The target was a DUF6966 domain-containing protein from Sphingomonadaceae, and the sequence used may represent a single domain of it.

Target sequence: MDGLEAVAEALEQARRLLVDHGDRSTAPRLSALEERLRRGDESALASVVSEATGGMGSLNDRWLCRENGDEVEQHETSAVNKRLTKLVRDIEVKARSAAAKHNVSLVR

Starting design, a 73-residue minibinder: SEEEELERAREILEKARREFLETELGKEVYEQLEQLIEKAEEYLEKGRPRAQIRKHLRLVEIIYEAYRRRLRR

The two are predicted to dock like this:
Amino acid sequence: MDGLEAVAEALEQARRLLVDHGDRSTAPRLSALEERLRRGDESALASVVSEATGGMGSLNDRWLCRENGDEVEQHETSAVNKRLTKLVRDIEVKARSAAAKHNVSLVR
Amino acid sequence: SEEEELERAREILEKARREFLETELGKEVYEQLEQLIEKAEEYLEKGRPRAQIRKHLRLVEIIYEAYRRRLRR
């Protein structure tokens, strides 16, 4: 299971940040992926990379701000999103590394 | 075009630089706008979907106008 737990832990960090700021849309998808990875379901890695690098509605697309209805104070918004961006990058790096180790084909 | 929308967003950032930097809260808003534009630039460079780029650029406009209205009160 090398690498799968590390990806799940990285997803958990992003999920906790999202939940802390009131997210009810993206966080459940991350929780589902965490569960799959912890069961050893390496096929989840393609979905993780898609979330970390994807378009509309993906984790990569997420921006936490009051204008989107998120629970974030104006003075903290810049710092929170810097952290989210770093977490998403970490998720991508770890997921691609794990996918290579497990020979999981990625969409790109 | 996304390049034209990006240039419009950069013009908004320049307005924000002139108008928002007198207070700590204004500096935070300016940084938020800067980050959104940086993400949109990255997405454009990487060939991400047009809708994703536009979403981030629309937030620049929305956030700028919301804060500017607050300052005009």

The site combined loop residues of the target (Gly54, Gly55, Met56, Trp63 and Cys65) with helical ones, including Thr53, Asn60, Asp61, Glu67 and a stretch from Gln74 to Arg89. The binder faced it with its second and third helices and the loop between them. All structures and binding effects were computed, and none was measured. Each trial mutated the binder and was compared with the current lead, initially the starting design.

The first trial changed glutamine 32 to glutamate, and predicted binding fell sharply. From the second helix, Gln32 had rested against the target's Trp63 and Thr77, whereas the variant could not be placed reliably. Since the two side chains are almost the same shape, the likely cost was a negative charge in a partly enclosed position.

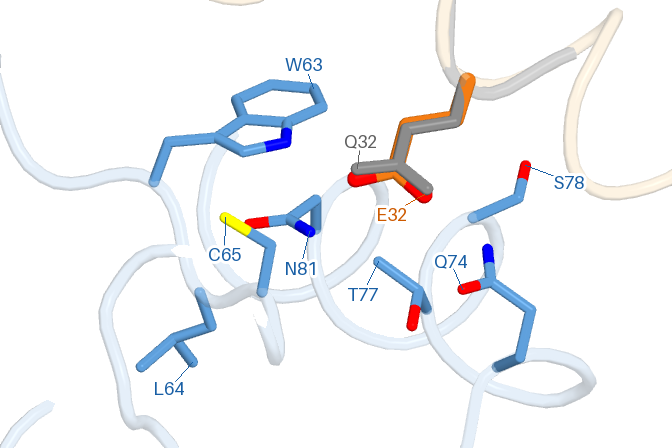
Glutamine 32 to glutamate, overlaid on the earlier pose near Trp63 and Thr77, with the old side chain gray, the new one orange and target residues blue. In every panel, a dashed line is a polar contact in that particular model; some don't hold up in repeat predictions, and the text doesn't count them.

With glutamate 31 to proline, leucine 36 to phenylalanine and arginine 48 to isoleucine together, the modelled hold on the target loosened greatly. Glu31 had hydrogen-bonded to the target's Ser78, Leu36 had touched its Trp63, and Arg48, in the loop, had bonded to the backbone of its Thr53. No dependable pose emerged. Proline disrupts helices and isoleucine has no side-chain hydrogen-bond donor, but this trial could not apportion the loss.

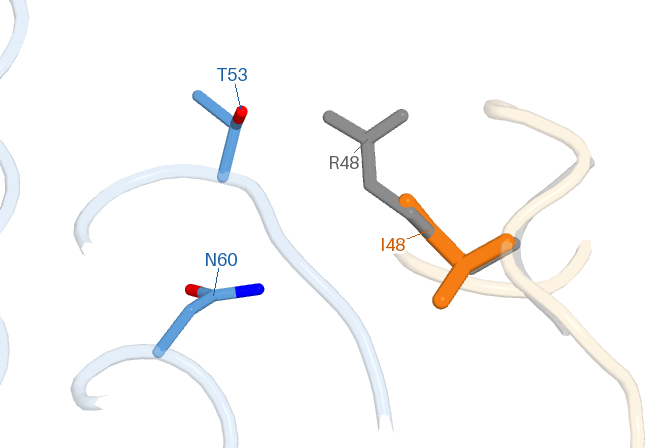
Arginine 48 to isoleucine, superimposed on the earlier pose beside target Thr53 and Asn60.

Leucine 36 to phenylalanine was then tried alone, and the prediction was much worse. Leucine's contact with the target's Trp63 gave way to an uncertain binding mode. This mutation was therefore damaging by itself, perhaps because a rigid ring could not fit the space beside the tryptophan.

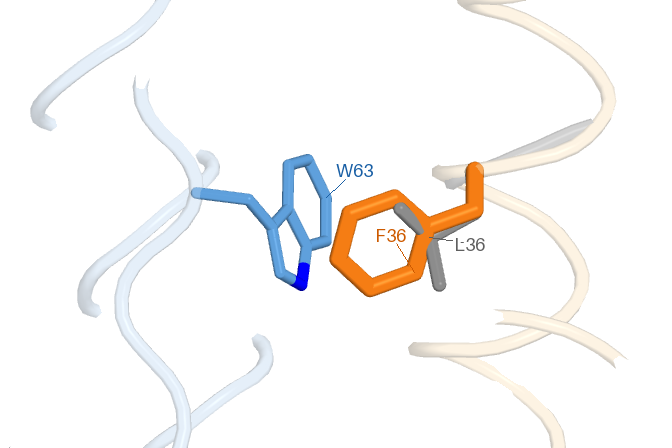
Leucine 36 to phenylalanine, laid onto the earlier pose next to target Trp63.

For lysine 55 to glutamate, the predicted result was far weaker binding. Lys55, in the third helix, had lain against the target's Met56 and engaged its Asp61 through a salt bridge and a backbone hydrogen bond. The variant's position was unresolved, plausibly because the charge reversal turned attraction to Asp61 into repulsion.

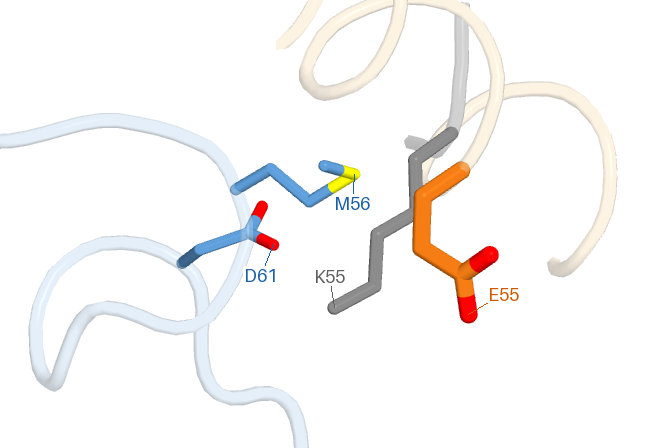
Lysine 55 to glutamate, with target Met56 and Asp61.

On changing glutamate 28 to lysine, predicted binding went down. Glu28, in the second helix, had leaned on the target's His75, and no trustworthy arrangement was found for the lysine variant. An acidic side chain may suit the neighbouring histidine better than a basic one.

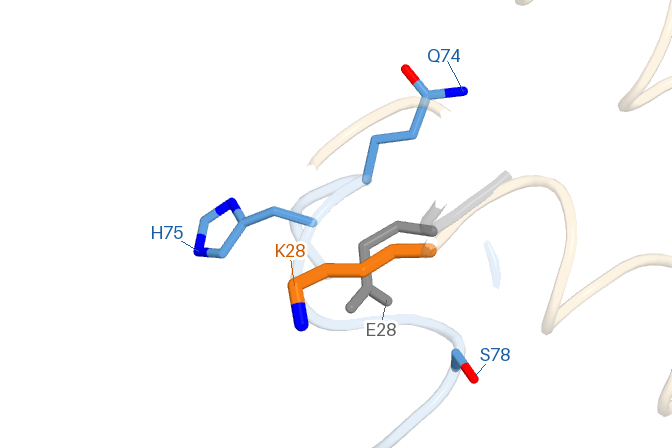
Glutamate 28 to lysine, near target Gln74, His75 and Ser78.

With glutamine 35 to leucine, the computed hold was about the same. Leucine kept the second helix's contacts with the target's Trp63 and Lys82 but gave up the hydrogen bonds to its Ser78. Elsewhere, the binder's Arg48 gained a salt bridge to the target's Glu92, while its Lys55 lost touch with the target's Met56. Such shifts may have offset one another, and the mutation was not retained.

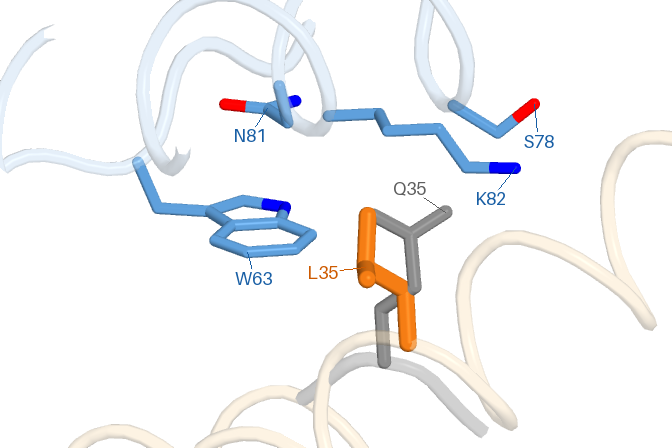
Glutamine 35 to leucine, among target Trp63, Ser78 and Lys82.

Glutamate 31 to tyrosine, glutamine 32 to aspartate and alanine 51 to arginine were combined, and the prediction was, in a word, worse. The original residues had met the target at Ser78, at Trp63 and Thr77, and at Met56, respectively. The new contacts could not be established. An acid at position 32 echoed the first trial, although any of the three mutations could have contributed.

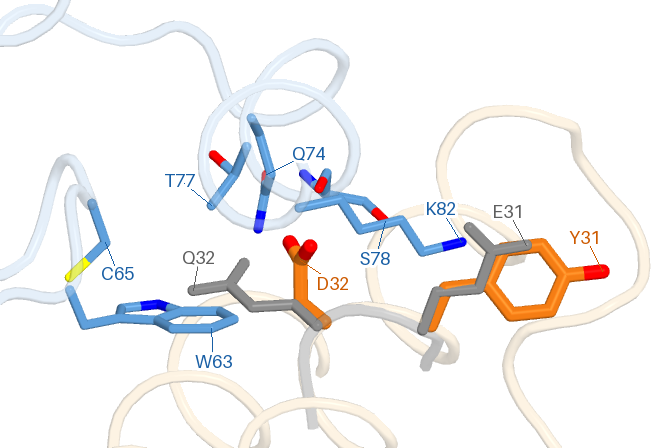
Glutamine 32 to aspartate and glutamate 31 to tyrosine, near target Trp63, Thr77 and Ser78.

The computed outcome for glutamine 32 to lysine was much poorer binding. The fit against the target's Trp63 and Thr77 was again replaced by an ill-defined pose. As charges of both signs had now fared badly, the position appeared to prefer a neutral amide.

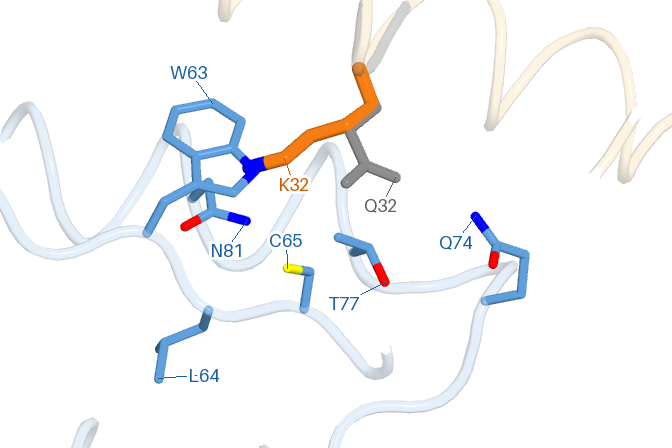
Glutamine 32 to lysine, overlaid on the earlier pose near target Trp63, Gln74 and Thr77.

When glutamine 32 to phenylalanine accompanied arginine 48 to lysine and lysine 55 to methionine, predicted binding dropped steeply. These mutations altered the residues facing the target's Trp63, Thr53 and Asp61, and the complex could not be modelled with assurance. Methionine could not form the salt bridge, and phenylalanine added bulk, but their effects were inseparable from that of the loop mutation.

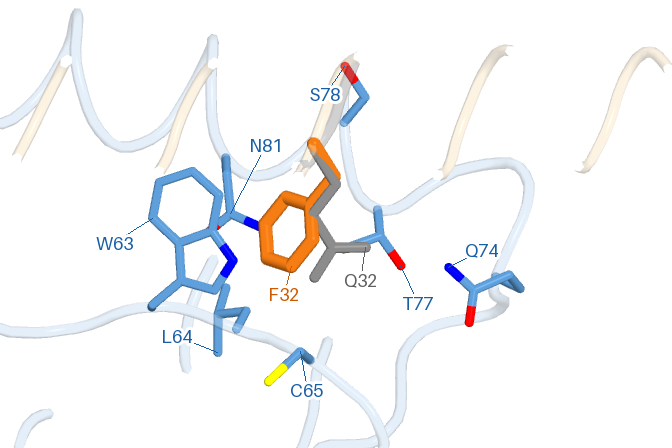
Glutamine 32 to phenylalanine, superimposed on the earlier pose by target Trp63, Gln74 and Thr77.

With glutamine 52 to arginine, the modelled hold loosened. Early in the third helix, Gln52 had hydrogen-bonded to the backbone of the target's Gly54 and lain over its Gly55. The variant had no clear placement. Glycines expose their backbone to close approach, and arginine may have been too long to exploit this.

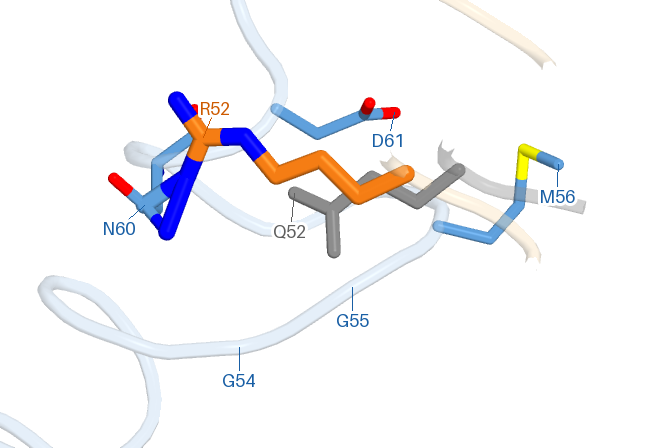
Glutamine 52 to arginine, beside target Gly54, Gly55 and Asp61.

Glutamine 35 to proline, proline 49 to aspartate and leucine 59 to isoleucine were together predicted to be far worse. Gln35 had bonded to the target's Ser78, Pro49 had covered its Gly55, and Leu59 had reached its Trp63. The variant's docking remained uncertain. Because leucine had been tolerated at position 35, distortion of the helix by proline seemed likelier than the lost hydrogen bonds as a cause, though the other two mutations could not be excluded.

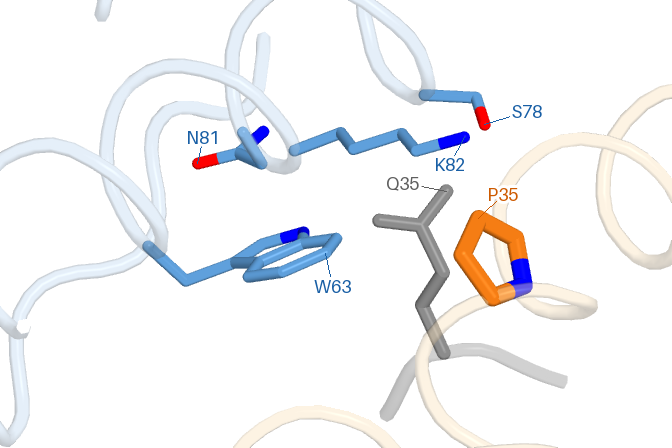
Glutamine 35 to proline, with target Trp63, Ser78 and Lys82.

For leucine 36 to arginine, the expected result was much weaker binding. A nonpolar contact with the target's Trp63 was exchanged for a long, charged side chain, and no reliable pose resulted. Taken with the phenylalanine variant, this suggested little room for anything larger than leucine.

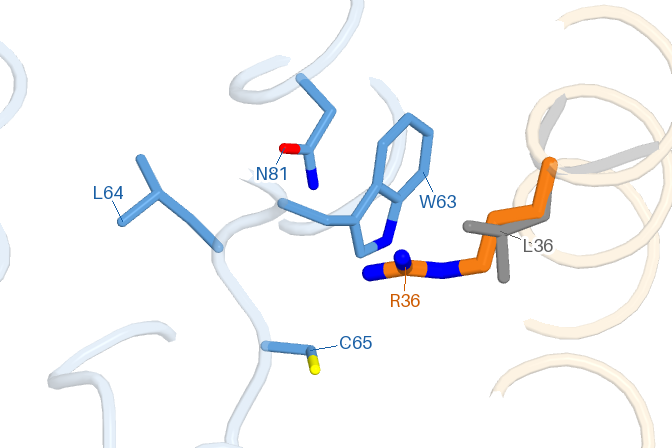
Leucine 36 to arginine, laid onto the earlier pose near target Trp63 and Cys65.

On changing arginine 48 to lysine alone, predicted binding went up. Lysine kept the hydrogen bond to the backbone of the target's Thr53 without arginine's additional packing, and the binder's Gln52 gained contacts with the target's Met56 and Asp61. The slimmer side chain may have let this end of the binder settle closer. The variant became the current lead, and the result suggested that the other mutations had caused the loss in the earlier combination containing Lys48.

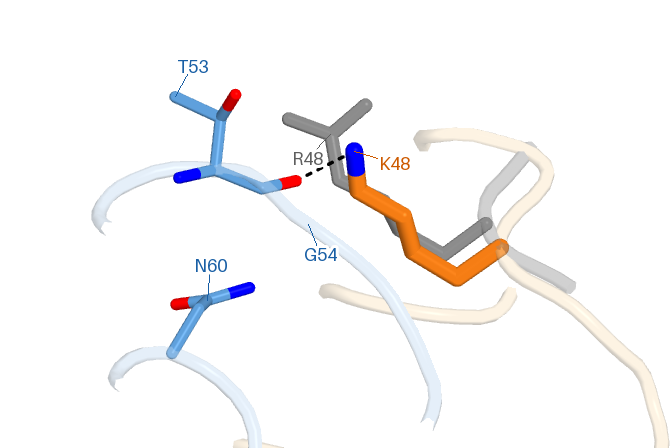
Arginine 48 to lysine, beside target Thr53, Gly54 and Asn60.

With histidine 56 to phenylalanine, the computed hold weakened. His56, in the third helix, had lain against the target's Asp61, whereas phenylalanine met its Trp63. The binder's Tyr43 and Lys55 gained hydrogen bonds, so the contacts did not readily explain the decline. A polar ring may simply be the better neighbour for an aspartate.

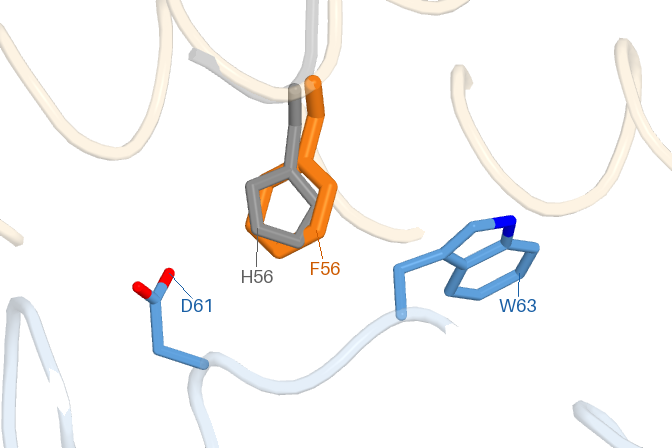
Histidine 56 to phenylalanine, with target Asp61 and Trp63.

Lysine 55 to tyrosine was, in brief, predicted to be much worse. Lysine had touched the target's Met56 and paired with its Asp61, while the tyrosine variant had no well-defined position. A hydroxyl on a bulky ring was apparently no substitute for a positive charge.

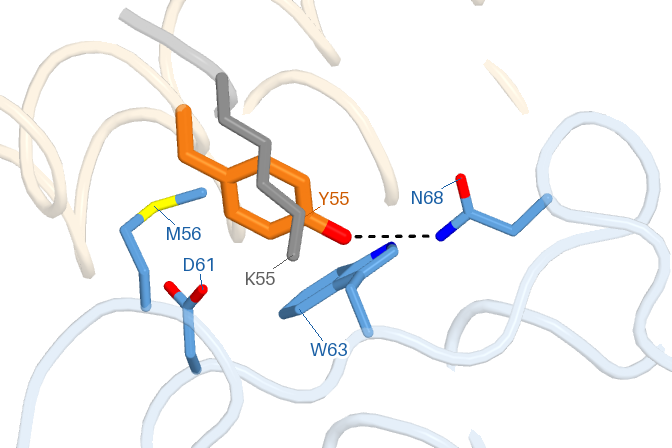
Lysine 55 to tyrosine, near target Met56, Asp61 and Trp63.

For lysine 55 to methionine alone, the predicted result was far poorer binding. The pose was again doubtful. Methionine resembles lysine's flexible stem and could in principle still touch the target's Met56, so the salt bridge to its Asp61, which none of the three replacements could form, was probably the decisive feature.

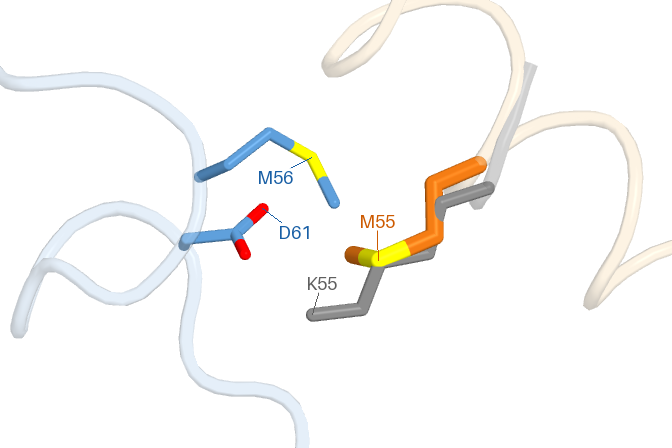
Lysine 55 to methionine, with target Met56 and Asp61.

After glutamate 2 to serine, glutamate 28 to aspartate and alanine 66 to lysine, predicted binding rose. Position 2, in the first helix, made no persistent target contact in either form. Asp28 stayed against the target's His75 and also reached its Ser78. In the third helix, Ala66 had only grazed the target's Glu67, but Lys66 formed a salt bridge with it. The binder's Lys48 and Leu59 gained contacts with the target's Gly54 and Cys65, respectively, while its Ile62 left the target's Glu67. The new charge pair was a plausible source of the gain, but it was not isolated, and all three mutations entered the current lead.

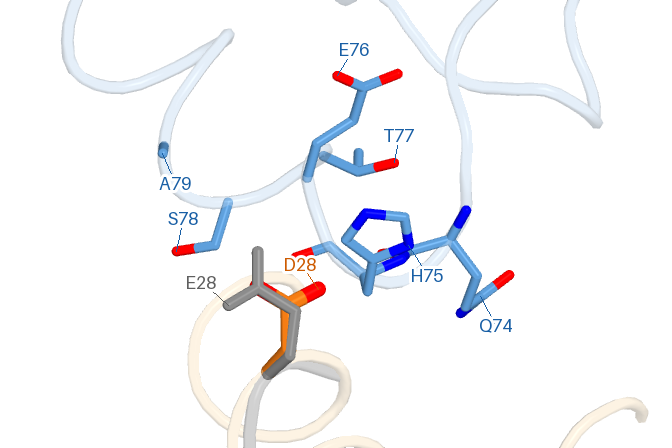
Glutamate 28 to aspartate, near target Gln74, His75 and Ser78.

With alanine 51 to glutamate, the modelled hold tightened. Both residues, at the start of the third helix, touched the target's Met56, and glutamate's longer stem may have covered it better. Farther away, the binder's Glu31 and Gln35 came to rest against the target's Ser78, while its Leu25 lost the target's His75. Although the contacts offered only a partial explanation, the mutation was carried forward.

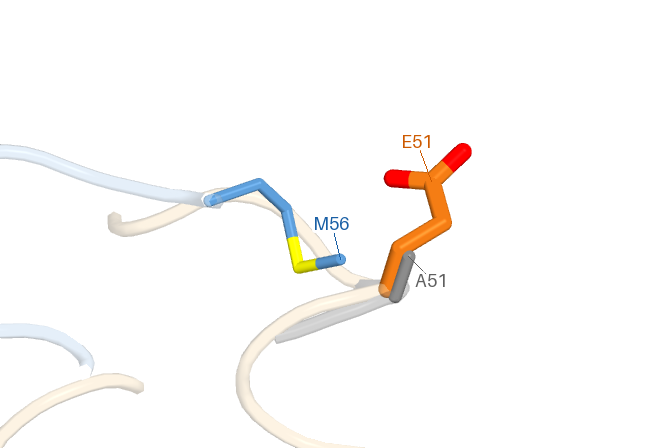
Alanine 51 to glutamate, beside target Met56.

Glutamate 51 to glycine, leucine 59 to valine and isoleucine 63 to valine were jointly predicted to be worse. Gly51 scarcely reached the target's Met56, and Val59 only brushed its Cys65 and Asn68, where leucine had sat against Cys65. Val63 preserved the contact with the target's Glu67. Shortening three side chains probably thinned the packing and may have destabilised the third helix, although no single mutation could be held responsible.

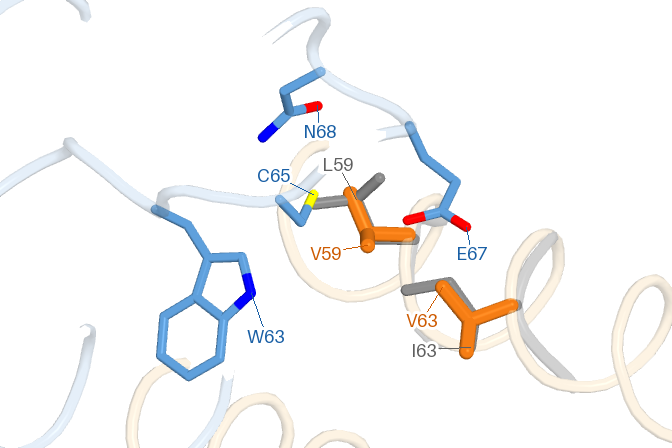
Leucine 59 to valine and isoleucine 63 to valine, near target Cys65, Glu67 and Asn68.

The best design overall was thus the one obtained on introducing Glu51, which also carried Ser2, Asp28, Lys48 and Lys66. It was predicted to bind far better than the starting design, and its modelled interface was well defined.

Final sequence: SSEEELERAREILEKARREFLETELGKDVYEQLEQLIEKAEEYLEKGKPREQIRKHLRLVEIIYEKYRRRLRR

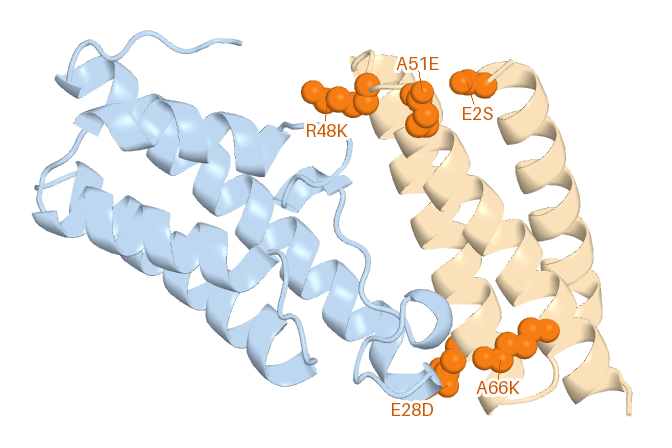
The final complex, with the target pale blue, the binder pale orange and the side chains that differ from the start as orange spheres.

Overall, the predictions favored a binder that met the target's Trp63 with neutral, moderately sized side chains: glutamine at position 32, leucine at 36, and glutamine or leucine at 35. They favored lysine at 55 to pair with the target's Asp61, supported by histidine at 56. Along the target's Thr53 to Met56, the preferred binder residues were Lys48 and Gln52 for backbone hydrogen bonds and Glu51 for packing. An acid at 28 near the target's His75, lysine at 66 opposite its Glu67, and full-sized aliphatic residues at 59 and 63 were also favored, though largely on the evidence of combined mutations. The changes to avoid were a charge at 32, added bulk at 36, loss of the positive charge at 55, lysine at 28, arginine at 52, phenylalanine at 56 and, more tentatively, proline within the second helix.